# Binding an HPr-like phosphotransfer protein

An arginine on a loop supplies the only positive charge at the binding site on this HPr-like phosphotransfer protein from Bacillaceae. Beside it lies a largely nonpolar helical surface, the site for an 89-residue minibinder with three helices. All structures and outcomes here are computed predictions, untested by experiment.

Target: MKKHMTFTLRNRISAATLMALSHRLKEEKRDVTFTLEQTSINADDTLSLISFFLVAPMNSTISLTCDEEDAEQVLYYVTQTILEENRPMANTSA

Starting binder: NDDDENLSPAEKKWLRGVLKNLEVFIKDVREEARKVKSKKLKRLARDLGKEHERIRSAKGLSRRKVLKLVRKSAKVMIDIAKQAAKEAA

This is the structural model for those sequences.
Amino acid sequence: MKKHMTFTLRNRISAATLMALSHRLKEEKRDVTFTLEQTSINADDTLSLISFFLVAPMNSTISLTCDEEDAEQVLYYVTQTILEENRPMANTSA
Amino acid sequence: NDDDENLSPAEKKWLRGVLKNLEVFIKDVREEARKVKSKKLKRLARDLGKEHERIRSAKGLSRRKVLKLVRKSAKVMIDIAKQAAKEAA
């Protein structure tokens, strides 16, 4: 079964974040699809992922689809990467 | 090429958003290149800056042309990703 989630794009997402996300999803073989309007891309394809977020308007609603078994972990990754981009990155001296 | 003599007002707003996204990304790569003292990342940021300027200064752009240039920019950003991952290892 597929799980469908949505989020609003409120901040620009850095390419470093997108590259880390696509790499992680590819390594763990998690099938994640992002959709805006009628354009869908697989998140483990870095070129498609970066192109998708380059053209996505601010405040647009982006849909995310993944296997239900992956949903908890995918949501964690997305929260830690994309949604965290809305917060300042913590500089730690440690 | 099609009937896109000029971008519509909505398309112009969209294009400004695309240019802003590229601008922010270039700044991020330049800062990273400076932090890790990477001449390769600095050169890639310069290449991306050339793509950004090509879009910003272009005349007679259509939506299709913008998307084609965005794909070229994304290819440079992938090279940046590969180089950054290589230097982080």

Each design is compared with the baseline, the best so far, and its swaps carry forward only if it outperforms that baseline. Swapped residues always belong to the binder, and the residues they touch belong to the target.

## Helices 1 and 3 across the site

What happens with histidine in place of Lys20, aspartate in place of Asn21, methionine in place of Ala74 and leucine in place of Ile78? Lys20 has no lasting contact, while Asn21 meets Arg12 and hydrogen-bonds to Leu54's backbone. Ala74 touches Ser51, and Ile78 touches Thr46 and Leu47.

Prediction: The design ranks worse, with no reliable placement. Aspartate lacks asparagine's hydrogen-bond donor, one possible cause among several.

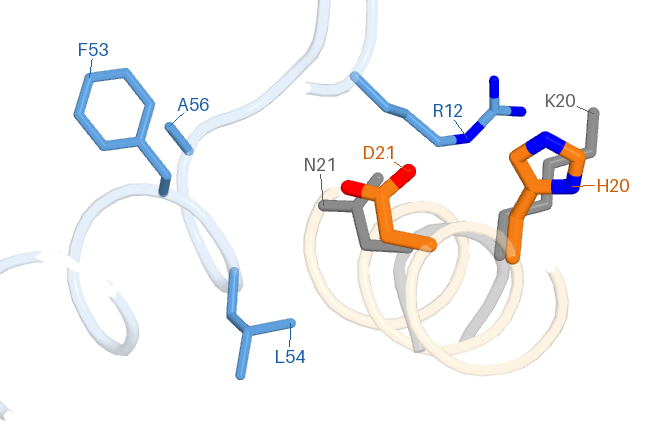
Asp21 and His20 overlaid on the baseline pose near target Arg12 and Leu54, with old side chains gray, new ones orange and target residues blue. Only one of the repeated predictions is pictured each time, with dashes for its possible hydrogen bonds; some don't hold up in repeat predictions, and the text doesn't count them.

How about isoleucine in place of Val18, lysine in place of Phe25, and phenylalanine in place of both Lys20 and Asp28? Val18 grazes Leu54 and Val55, Phe25 grazes Ala15, and Asp28 grazes Ser14.

Prediction: It underperforms in silico, and its pose is uncertain. Lysine at 25 may bring charge too near a nonpolar surface.

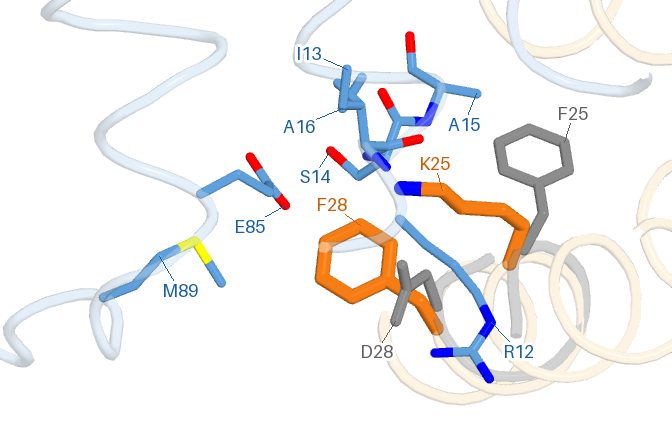
Lys25 and Phe28 overlaid near target Ser14 and Ala15.

What follows from leucine in place of Trp14 and methionine in place of Asn21? Trp14 rests against Val55 and bonds to its backbone, and Asn21 bonds to Leu54's.

Prediction: The pair comes out behind, without a dependable pose. Neither new side chain can donate those hydrogen bonds, which may matter.

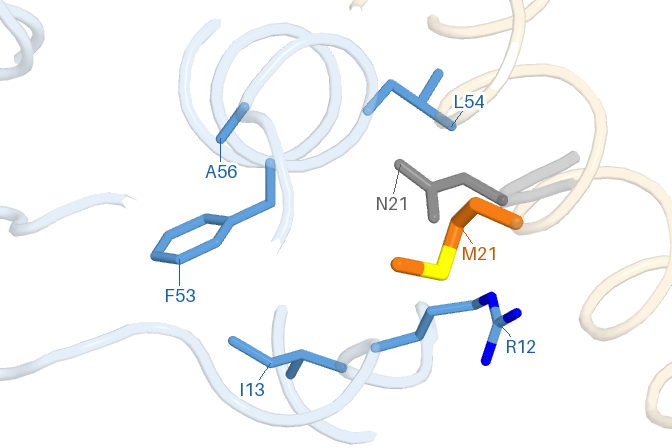
Met21 overlaid near target Arg12 and Leu54.

What about leucine in place of Lys20, threonine in place of Arg71, tyrosine in place of Lys75 and glutamine in place of Ile80? Arg71 and Lys75 brush Leu47; the others have no regular partner.

Prediction: This design ranks worse and cannot be placed with confidence. Such light contacts do not explain why.

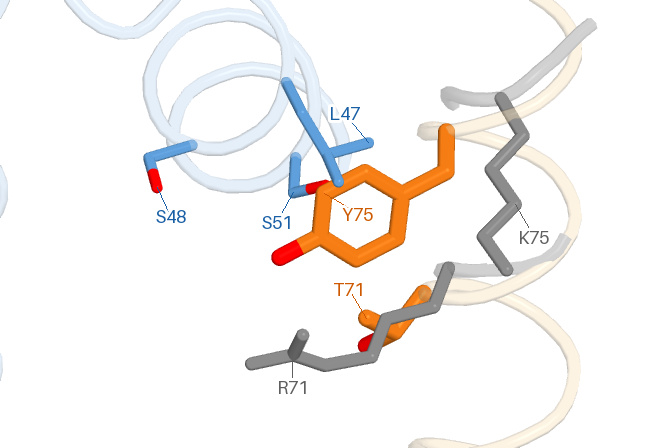
Thr71 and Tyr75 overlaid near target Leu47 and Ser51.

## Around the target's Ser51, Leu54 and Val55

What does histidine in place of Ala74 do? The alanine's methyl group sits against Ser51.

Prediction: The modelled interface deteriorates, leaving the pose in doubt. A ring probably needs more room than the facing helices allow.

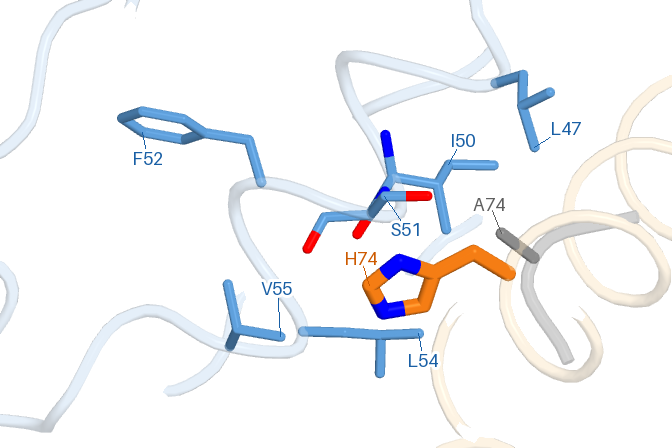
His74 overlaid near target Ile50, Ser51 and Leu54.

How does the binder take phenylalanine in place of Val18 and glycine in place of Arg71? Val18 lightly touches Leu54 and Val55, as Arg71 does Leu47.

Prediction: It comes out behind, with no settled placement. The ring could crowd the interface, or glycine could loosen helix 3.

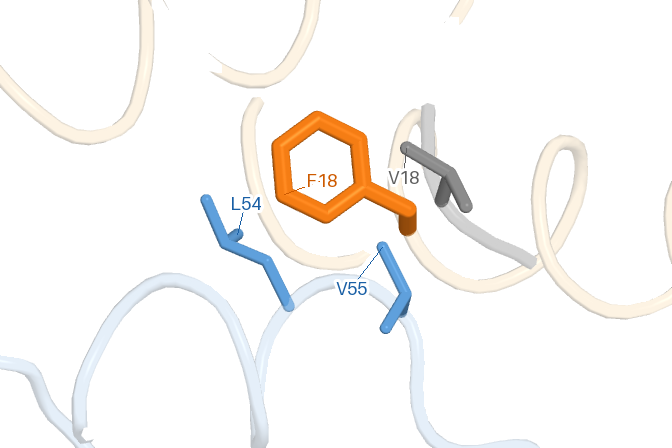
Phe18 overlaid near target Leu54 and Val55.

What changes with leucine in place of Val70? The valine nestles against Leu54 and Val55.

Prediction: Leucine underperforms in silico, and no trustworthy pose emerges. Both side chains are nonpolar, so size or shape is the likely issue.

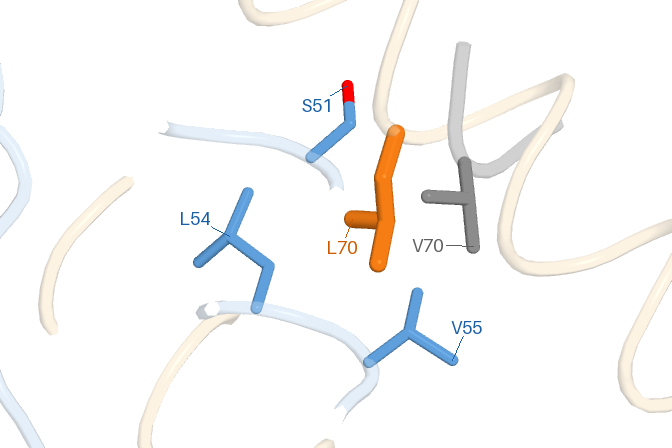
Leu70 beside target Ser51, Leu54 and Val55.

What about tyrosine in place of both Ala74 and Ile78? These touch Ser51 and the Thr46–Leu47 pair, respectively.

Prediction: The design ranks worse, its position unresolved. Two large rings on one helical face may hold the target away.

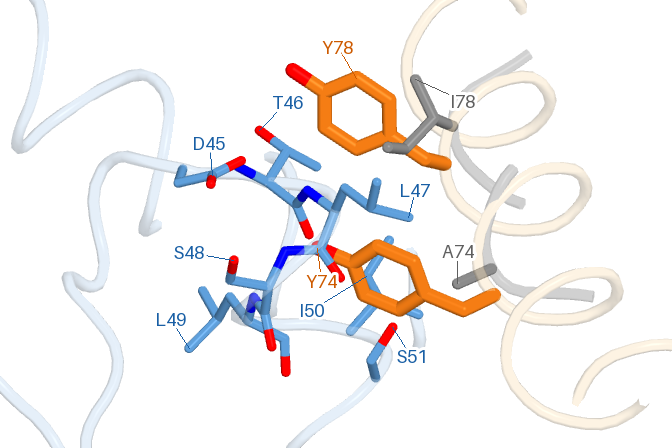
Tyr74 and Tyr78 overlaid near target Thr46, Leu47 and Ser51.

What happens with glutamine in place of Asn21? The asparagine lies against Arg12 and bonds to Leu54's backbone.

Prediction: Glutamine comes out behind, and the pose is unreliable. It keeps the amide but adds a carbon, suggesting that exact reach matters.

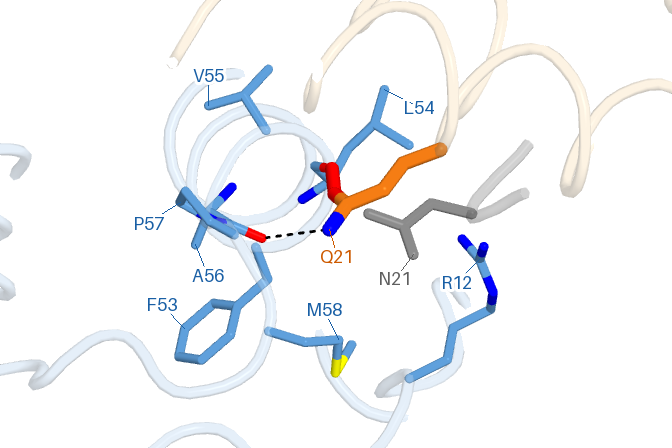
Gln21 beside target Arg12, Leu54 and Ala56.

## From the target's Ala15 and Met19 across to Val55

What does leucine in place of Ala81 do? The alanine, late in helix 3, touches only Met19.

Prediction: The modelled interface improves greatly, making this the baseline. Leu81 reaches Ala15 and Ala16 as well as Met19, probably filling nonpolar space that alanine left open. The binder's Phe25 gains contact with Ile50, while its Met77 loses that contact.

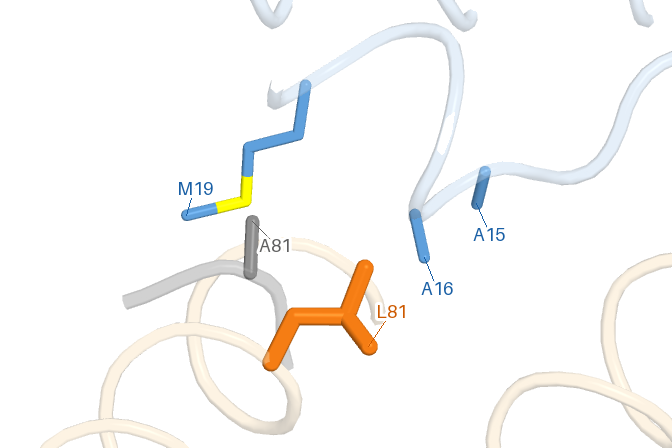
Leu81 beside target Ala15, Ala16 and Met19.

What about leucine in place of Phe25, methionine in place of Leu67, glutamate in place of Lys75 and histidine in place of Lys82? Phe25 now lies among Ile13, Ala15, Leu18, Ile50, Phe53 and Leu54. Leu67 meets Val55, Lys75 brushes Leu47, and Lys82 touches Met19.

Prediction: The design ranks far worse. Met67, Glu75 and His82 keep their partners, but Leu25 retains only Leu54. Losing the ring's broad nonpolar contact is the likeliest cause, though it is not isolated.

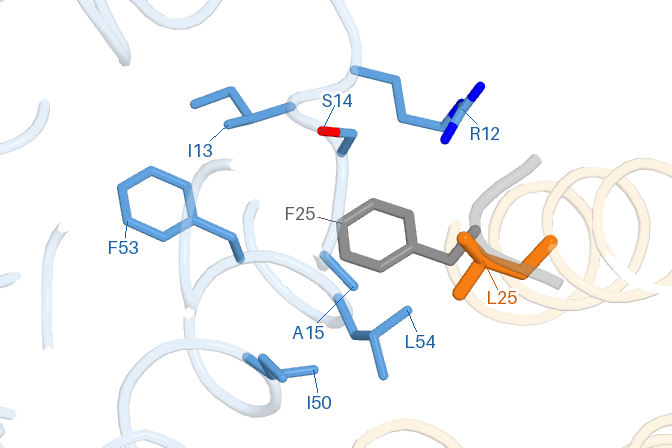
Leu25 near target Ala15, Ile50, Phe53 and Leu54.

What follows from leucine in place of Val18, serine in place of Asn21, arginine in place of Ala74 and phenylalanine in place of Lys75? Val18 touches Val55, Ala74 now touches Ile50, and Lys75 skims Leu47. Asn21 here bonds to Arg12 and the backbones of Leu54 and Ala56.

Prediction: It falls far behind, lacking a credible pose. Serine may be too short for those bonds, and arginine too large for position 74.

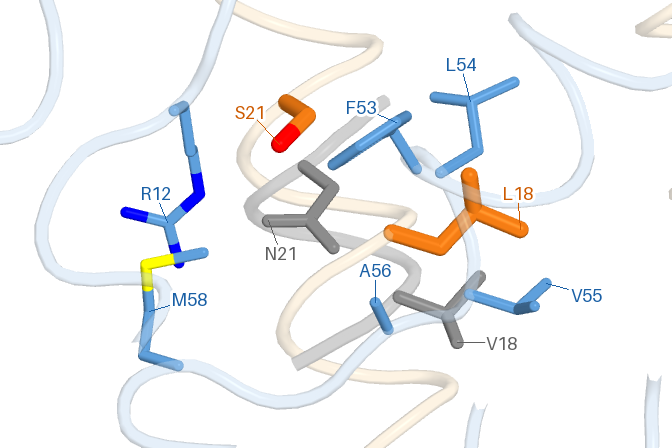
Ser21 and Leu18 overlaid near target Arg12, Leu54 and Val55.

How about leucine in place of both Asn21 and Ala74, asparagine in place of Phe25 and phenylalanine in place of Leu81? Asn21 makes its hydrogen bonds, Phe25 covers its nonpolar patch, Ala74 meets Ile50, and Leu81 spans Ala15, Ala16 and Met19.

Prediction: This underperforms badly in silico, with no firm placement. Exchanging polar and nonpolar character at 21 and 25 plausibly mismatches both surroundings.

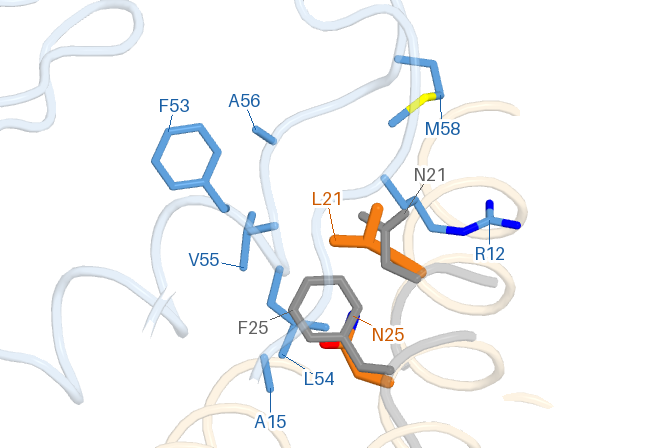
Leu21 and Asn25 near target Arg12, Ala15 and Leu54.

## The binder's outer positions and its contact face

What happens with lysine in place of Glu31 and valine in place of Ala45? Neither position, in helices 1 and 2 respectively, consistently touches the target.

Prediction: The pair comes out ahead and joins the baseline. Neither new residue makes a lasting contact, so contacts leave the gain unexplained.

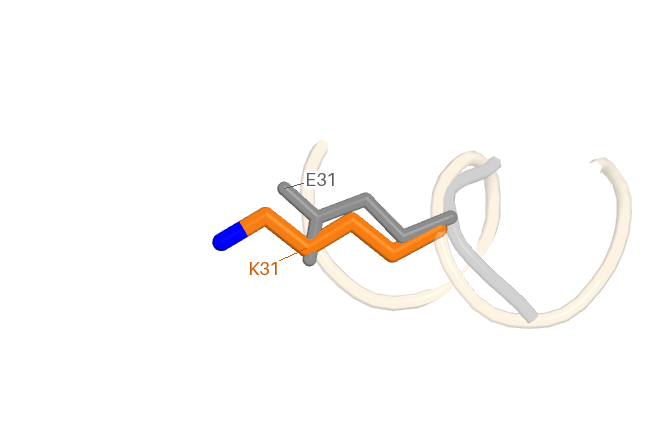
Lys31, with no target residue close enough to draw.

What about aspartate in place of Val24, isoleucine in place of Val70, lysine in place of Ile78 and phenylalanine in place of Leu81? Val24 meets Arg12, and Val70 meets Ser51, Leu54 and Val55. Ile78 covers Thr46, Leu47 and Ile50, while Leu81 covers Ala15, Ala16 and Met19.

Prediction: The modelled interface deteriorates sharply, and the pose becomes uncertain. Burying a charge at 78, or adding bulk at 70 or 81, could be responsible.

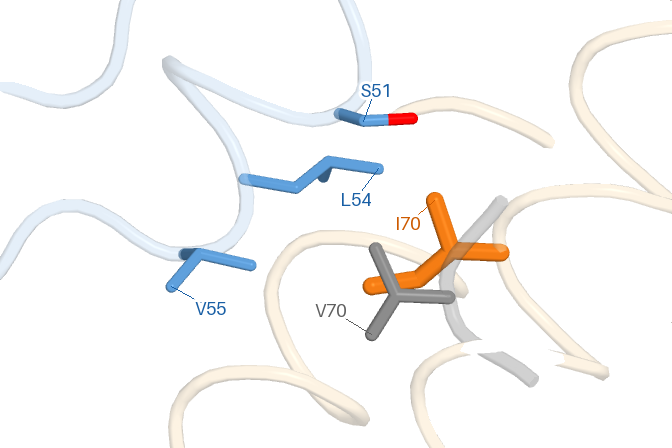
Ile70 beside target Ser51, Leu54 and Val55.

What do phenylalanine in place of Leu67 and serine in place of Arg71 do? Leu67 contacts Val55, and Arg71 now lies against Leu47.

Prediction: Together they rank far worse. Phe67 keeps Val55, but Ser71 only grazes Leu47 and Ser51. Arginine's long side chain may supply cover that serine cannot, though the ring could also contribute.

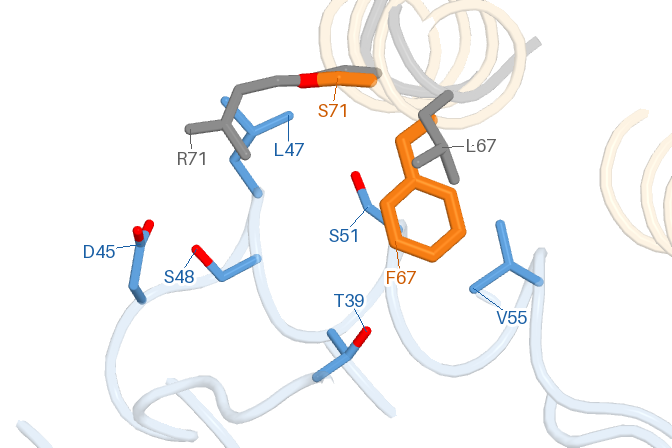
Ser71 and Phe67 near target Leu47, Ser51 and Val55.

How about lysine in place of both Val24 and Arg71, leucine in place of Phe25 and phenylalanine in place of Leu67? Val24 touches Arg12, Arg71 touches Leu47, Phe25 fills its nonpolar patch, and Leu67 meets Val55.

Prediction: The design comes out behind. Lys24 sets a positive charge beside Arg12, probably repelling it. Leu25 reaches only Arg12, Ala15 and Leu54, Lys71 skims Leu47 and Ser51, and Phe67 keeps Val55. The binder's Asn21 loses its Ala56 bond, and both it and Met77 lose packing against Leu54.

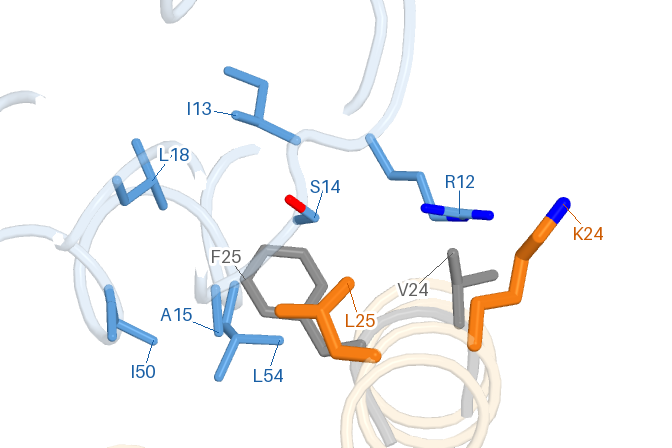
Leu25 and Lys24 near target Arg12, Ala15 and Leu54.

What follows from arginine in place of Leu7, leucine in place of Glu51, isoleucine in place of Val66 and glutamate in place of Lys82? Only Lys82 has a regular partner, Met19.

Prediction: This outperforms the baseline in silico and replaces it. Glu82 still touches Met19, and the other new residues stay clear of the target. The binder's Trp14 loses its bond to Val55's backbone, and Leu67 loses its Val55 contact. The contacts do not account for the gain.

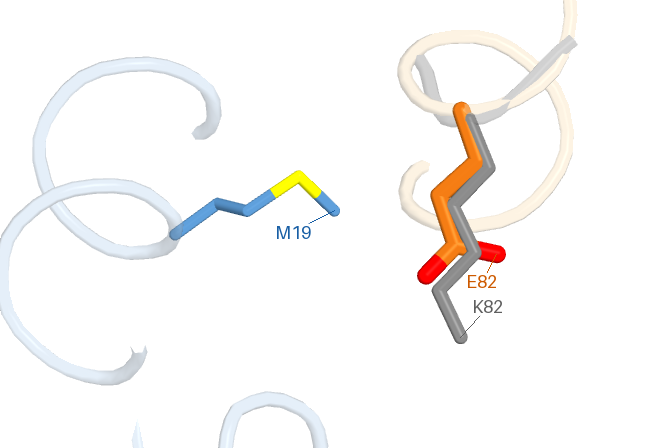
Glu82 beside target Met19.

## The whole interface

That design is the best overall, ranking far better than the start, with a confidently predicted interface. It carries Arg7, Lys31, Val45, Leu51, Ile66, Leu81 and Glu82.

Final binder: NDDDENRSPAEKKWLRGVLKNLEVFIKDVRKEARKVKSKKLKRLVRDLGKLHERIRSAKGLSRRKILKLVRKSAKVMIDILEQAAKEAA

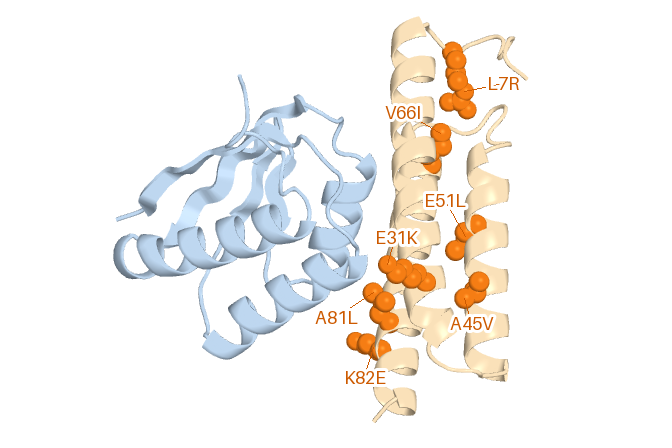
The final complex, with the target pale blue, the binder pale orange and changed side chains as orange spheres.

The predictions favor a closely fitted nonpolar face with one polar anchor. That anchor is the binder's Asn21, bonding to the target's Arg12 and the backbones of Leu54 and Ala56; even glutamine ranks worse. Leucine at binder position 81, against the target's Ala15, Ala16 and Met19, gives the only gain traceable to a single swap.

They also favor small side chains at binder positions 70 and 74: valine against the target's Leu54 and Val55, and alanine against Ile50. Evidence from combined swaps supports an aromatic ring at 25, isoleucine at 78, valine at 18, and arginine at 71 over the target's Leu47. The binder's Leu22 and Met77 also touch the target's Leu54 but were never varied.

For predicted binding, avoid extra bulk at binder positions 70 and 74 and any change to Asn21. With less certainty, avoid a ring at 81, polar or charged side chains at 25 and 78, and a positive charge at 24 beside the target's Arg12.